The target is an SRPBCC family protein from Nonomuraea typhae, possibly a single domain of it, with the sequence: METVENSVVIGSTPSRVYELCADLGLWPTVFSAVESVAQNRVVENEVVAEMKVIDDLGESVTWCHWYYFPAHFYIGFEVLSLPPSTVVLNGSWHVRPDKGGARLEIVHNFLTEVDAEAASGDLAKVLHRSTERVLGELSTYLQRERDEAGNPGASRRPVPSAWPVSAGGDVALVL

The starting design is a 72-residue helical minibinder: MSEAEDLREVIVKAVPLAMKYAGDEDGRYIVFEAYAKMSAKTLRKLYRALKKGRLTVEEKFELLIELDKEEE

Co-folded model of the target and the binder:
């Protein structure tokens, strides 16, 4: 079982960071690579979602089972549409208070098939890069939200494509 | 095809089943966080335990021991 960890400190409240992370309907607005999200609530606090991701190479589709633990500011996930040679891919989004704001940690855990060490190394790199972009875009969105709150007439619309498109279009594991 | 398919079946079925038996949100949180840190060997053991539809006292202690290890 391999683990990839990414984190960022954000100057928004833990509650607001969690709300944004947990609202999959906003993801097409927040994340440049996410075209659309279709959600199916399985039970209270569990959603299976189809996410369409677009990059310069085209469109891909991922399926993920989301588990919500709002009292813990925690989101668990299980990827259902696994990458090639991948046996399991799960993880979490965890928000904690930090330095007058919040720390968001995203963890990916995966296992590749036997004799797939090269694929394991490649997947770890893709996960690390794509997650750094996710954290950067989420941090930027929340910064603009705070700036707009200081200027009440401002729109909360996403920044036009000044953000790089997630170039890791091979694997859209931001989910 | 065999090991990969077995582990996918474990994941697709065992995690929702464990959530069902964990009870409240605190219990569900502990189980999911421990699941995310589990080895492939422990995952197969958890699946066998949950496939019965309930856990024995011994299986419950084994699950809690693995959760404690992952939190250290």

The site lies mainly on the target's strands. The binder's first helix runs past target L82, V87, E78 and Y67, while its second covers an aromatic patch around target F69, H72 and Y74 and reaches N90 and N109. All structures and outcomes here are computational predictions, untested by experiment. Each candidate carries one or more swaps in the binder and is compared with the reference, the leading design at that point, initially the starting sequence.

## Candidate 1: Y29L and E33Q

With Y29L and E33Q, both in the second helix, predicted affinity increases. Leucine lies against target F69, H72 and Y74 as tyrosine did, so this patch does not seem to require an aromatic partner at 29. Glutamine settles against target Y74, which glutamate only grazed, and a neutral amide may be easier to bury there than a charge. Binder E25 and R28 also gain hydrogen bonds to the target backbone at H72 and Y68, respectively. Neither swap can be credited alone, and both enter the reference.

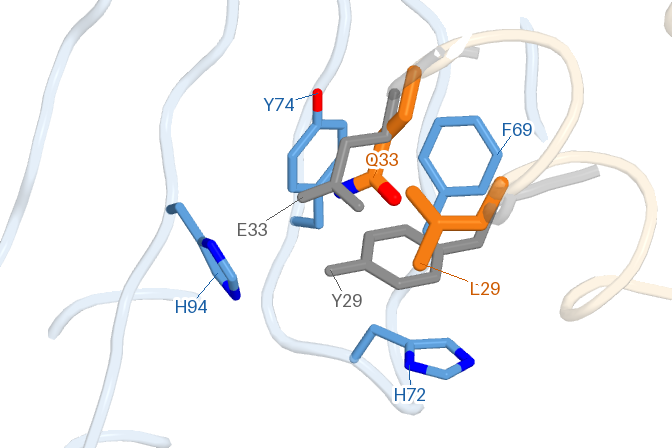
Y29L and E33Q near target F69, H72, Y74 and H94, with old side chains in gray, new ones in orange and target residues in blue. Each close-up shows one of several predicted models, with close polar atoms joined by dashes; the description keeps to bonds found in a majority of the models.

## Candidate 2: M19L and A40P

Combining M19L in the first helix with A40P in the third scores below the reference. Position 19 still meets target Y67 and position 40 still meets target L111, so the contacts do not explain the loss. Branched leucine may fit less well than flexible methionine, or proline may strain its helix. Both swaps are dropped.

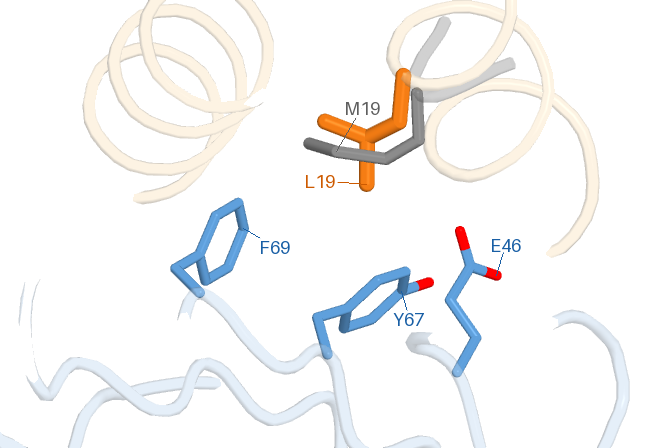
M19L with target E46, Y67 and F69.

## Candidate 3: A40I

Predicted affinity decreases with A40I. Isoleucine touches target L111, just as alanine does, and its extra bulk finds no new partner. Its β-branched side chain is also less suited to a helix, which may contribute. Alanine stays.

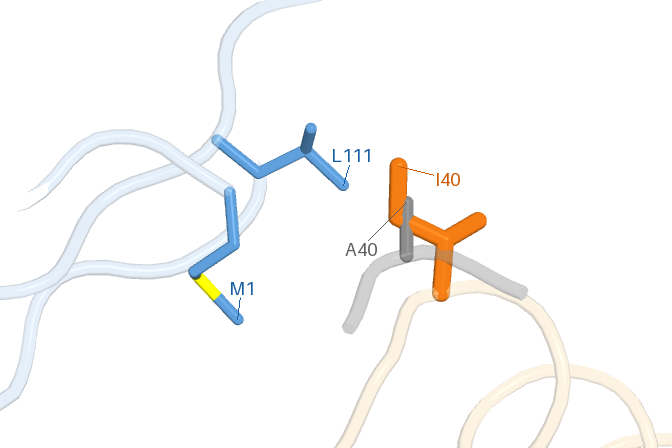
A40I beside target M1 and L111.

## Candidate 4: A4F and A36M

The pair A4F and A36M scores below the reference and is discarded. Phenylalanine, early in the first helix, extends from target V87 to E113 and V114. Methionine, in the second helix, reaches target G91, S92 and V107, but the backbone hydrogen bond from position 36 to target N109 disappears, as does the contact between binder A40 and target L111. The larger side chains may displace the binder, though either could be responsible.

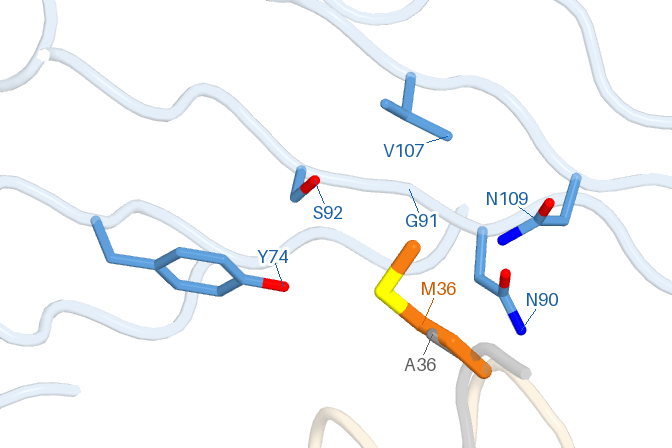
A36M among target Y74, N90, G91, S92, V107 and N109.

## Candidate 5: R28L

R28L brings a large decrease in predicted affinity. In the reference, this second-helix arginine forms a salt bridge with target E46, donates a hydrogen bond to the backbone of Y68 and rests against F69. Leucine can make neither polar interaction, which plausibly explains the loss, but the candidate's placement is too uncertain for its contacts to be read. Arginine is retained.

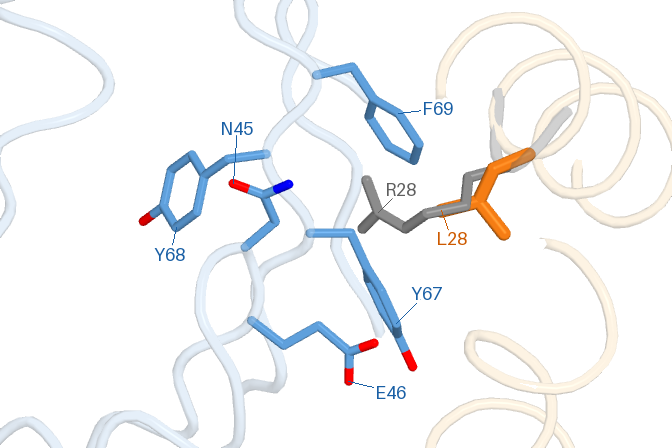
R28L near target N45, E46, Y67, Y68 and F69.

## Candidate 6: E25R

The charge reversal E25R scores far below the reference and is not kept. Glutamate, in the second helix, nestles against the target from F69 to H72 and hydrogen-bonds to the backbone of A71 and H72. Arginine retains only a glancing contact with F69. A carboxylate can accept hydrogen bonds from backbone NH groups, whereas arginine is a donor, so the pocket probably needs an acceptor.

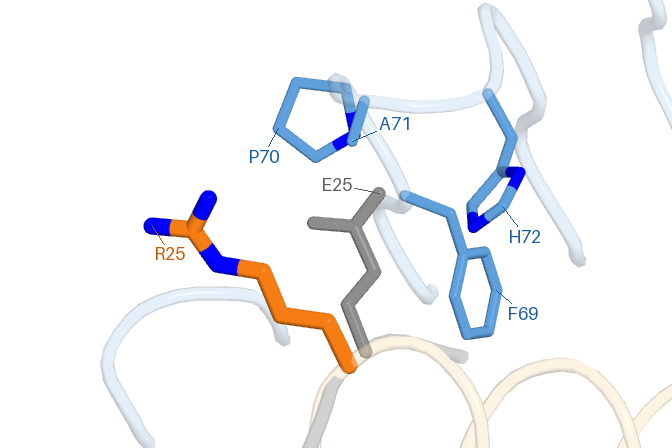
E25R with target F69, P70, A71 and H72.

## Candidate 7: P16Q

With P16Q, predicted affinity increases sharply. Proline, within the first helix, simply leans on target H65. Glutamine hydrogen-bonds to both H65 and Y67 and lies along Y67, while binder M38 gains a backbone hydrogen bond with target M1. Although binder V15 leaves target Y67 and binder F32 leaves target F77, the trade is favorable. The benefit may come both from the new polar contacts and from restoring the helical backbone NH that proline lacks. Q16 joins the reference.

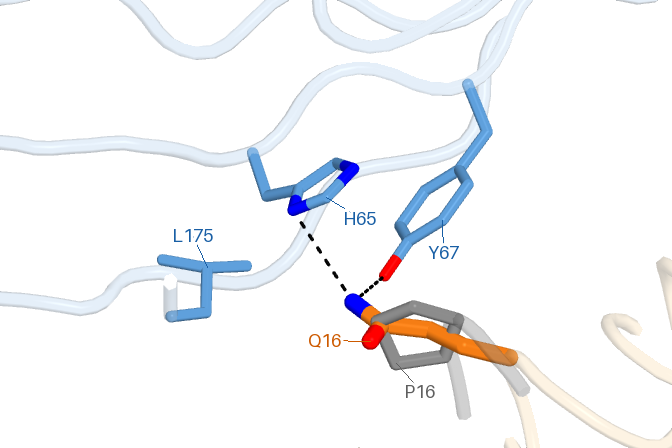
P16Q near target H65, Y67 and L175.

## Candidate 8: M38L

M38L, in the loop after the second helix, scores far below the reference. The backbone hydrogen bond with target M1 gives way to a marginal contact, and binder Q16 and Y35 lose their close fit against target Y67 and E78, respectively. Since methionine binds through its backbone, the side chain presumably acts indirectly, perhaps by shaping the loop. Methionine remains.

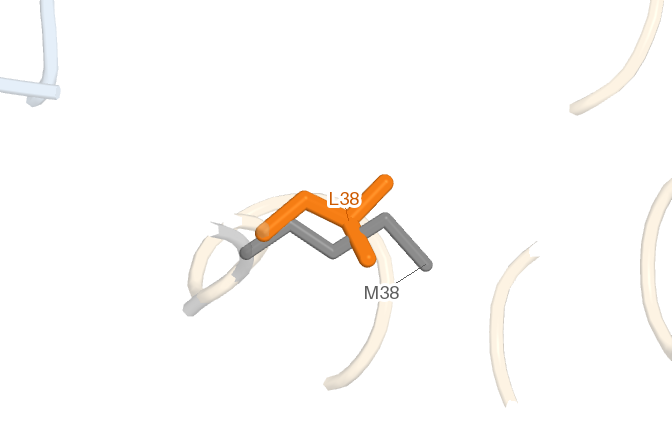
M38L, with no target residue close enough to be drawn.

## Candidate 9: L7F and F32W

Together, L7F and F32W increase predicted affinity. In the first helix, leucine only brushed target V87 and V88, whereas phenylalanine sits firmly against both and reaches L111. In the second, tryptophan keeps the old contacts with target Y67, Y74 and G76, adds F69, F77 and N90, and hydrogen-bonds to Y74. Both larger rings appear to fill available space, although their contributions cannot be separated. Binder R28 loses its salt bridge with target E46, suggesting that this pairing is dispensable. Both swaps are carried forward.

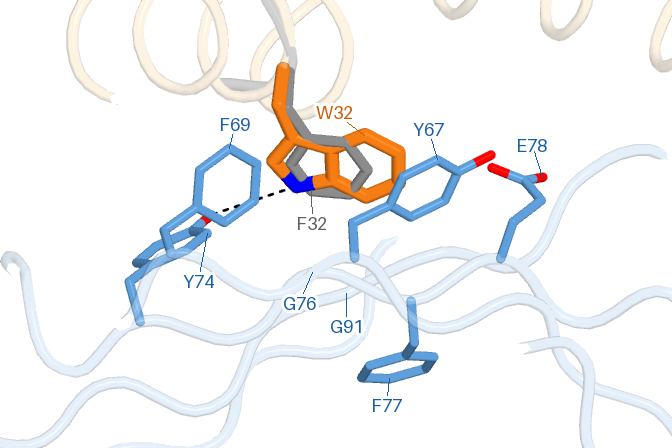
F32W among target Y67, F69, Y74, G76, F77, E78 and G91.

## Candidate 10: F7L and L29Q

Predicted affinity decreases steeply with F7L and L29Q, and neither is adopted. Back at position 7, leucine again only skims target V87 and V88 and misses L111. Glutamine at 29 keeps the same neighbors, target F69, H72 and Y74, but puts a polar amide among their rings. Hydrogen bonds from binder E25 to the target H72 backbone and from binder W32 to target Y74 are lost, and the return of the R28 salt bridge does not compensate. Weaker hydrophobic packing at either position could be the cause.

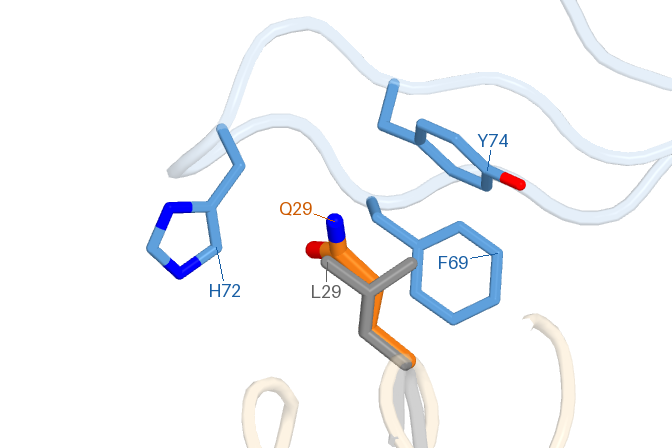
L29Q against target F69, H72 and Y74.

## Candidate 11: A4P

A4P scores below the reference. Alanine rests on target V87, while proline holds no lasting contact with the target. Farther along the first helix, binder Q16 trades its hydrogen bond to target Y67 for one to E46, suggesting that the helix shifts as a whole. Alanine is kept.

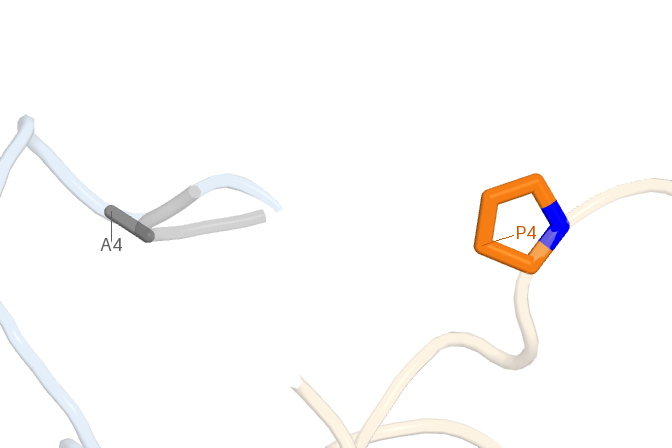
A4P, with the old binder laid onto the new pose and no target residue close enough to be drawn.

## Candidate 12: M38L

Applied to the reference that now contains F7 and W32, M38L again decreases predicted affinity, though less severely. The backbone hydrogen bond with target M1 survives this time, so its loss cannot be a general explanation. Instead, binder W32 loses its hydrogen bond to target Y74 and its contact with N90, and binder Q33 leaves Y74. An indirect effect on the binder's seating fits both results, and the reference is unchanged.

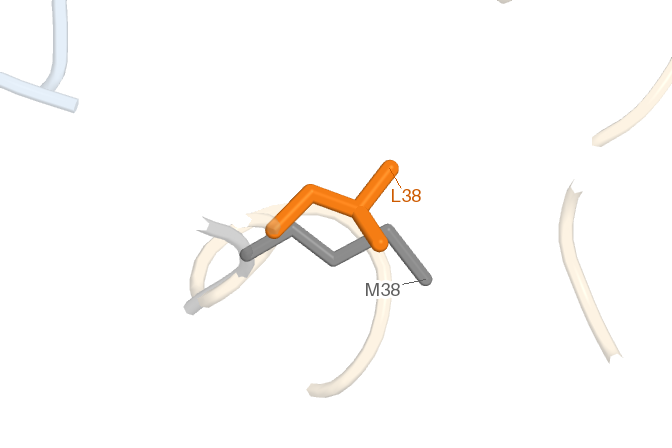
M38L in the updated reference, with no target residue near enough to be shown.

## Candidate 13: A36G and M38L

A36G combined with M38L scores below the reference and is set aside. Glycine gives up the backbone hydrogen bond to target N109 and only lightly meets M1, N90 and N109. Position 38 keeps its bond with target M1, while binder W32 switches its hydrogen bond from target Y74 to the G91 backbone. Glycine may loosen the helix, but M38L alone is already unfavorable, so its separate effect is unclear.

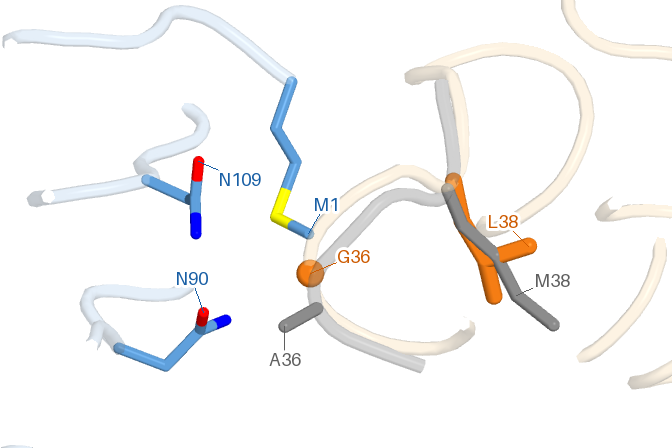
A36G and M38L with target M1, N90 and N109.

## Candidate 14: V12S

For V12S, in the first helix, predicted affinity decreases. Valine lies against target E78, and serine replaces that contact with a hydrogen bond. Meanwhile binder Q33 leaves target Y74, and binder A36 loses its bond to target N109. The new hydrogen bond may not repay the lost packing and the cost of stripping water from polar groups. Valine stays.

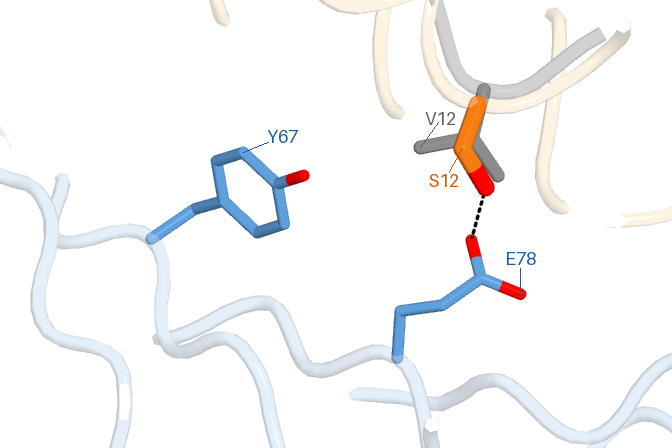
V12S beside target Y67 and E78.

## Candidate 15: M19L and M38L

The double swap M19L and M38L scores far below the reference and is rejected. Leucine at 19 still meets target Y67, but position 38 loses its backbone bond with target M1. Binder Q16, W32 and Q33 also lose their packing against target Y67, N90 and Y74, respectively. The drop exceeds that of M38L alone on this reference, suggesting that M19L adds a penalty, at least in this combination.

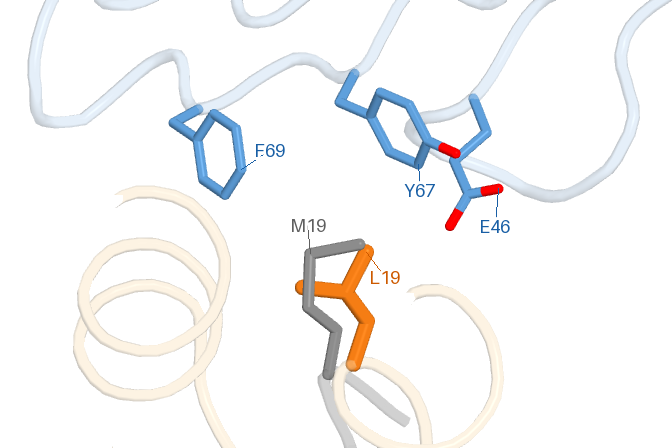
M19L near target E46, Y67 and F69.

## What the target favors

The best design overall is candidate 9, which carries L7F, P16Q, Y29L, F32W and E33Q and scores far above the start, with a confidently predicted interface. Its sequence is: MSEAEDFREVIVKAVQLAMKYAGDEDGRLIVWQAYAKMSAKTLRKLYRALKKGRLTVEEKFELLIELDKEEE

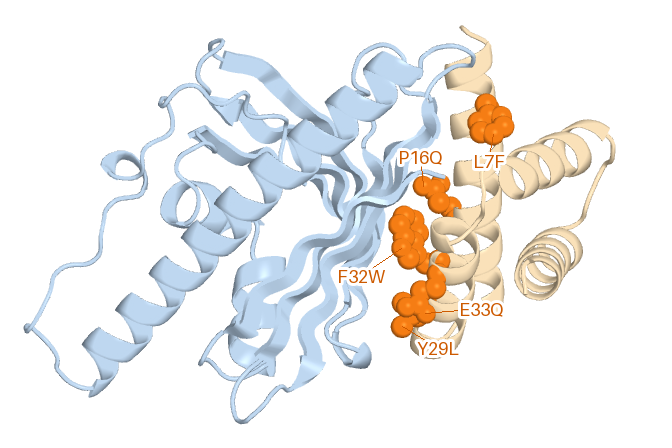
The whole final complex, with the target in pale blue, the binder in pale orange and side chains that differ from the start as orange spheres.

The predictions favor hydrophobic packing framed by well-placed polar groups. The clearest single-swap evidence supports glutamine at binder position 16 beside target Y67, glutamate at 25 against the backbone of target A71 and H72, and arginine at 28 reaching the target Y68 backbone. Paired swaps support phenylalanine at 7 over target V87, V88 and L111, together with tryptophan at 32 across the aromatic patch, and leucine at 29 with glutamine at 33 around target Y74. Binder D26 and Y35 add hydrogen bonds to target H72 and to E78 and N90, respectively, but are never varied.

Elsewhere, the predictions favor keeping alanine at 4 and 40, valine at 12 and methionine at 38, and more tentatively methionine at 19 and alanine at 36. They argue against proline at 4 or 16, a positive charge at 25, leucine at 28 or 38, and added bulk or hydrogen bonds that come at the expense of existing contacts.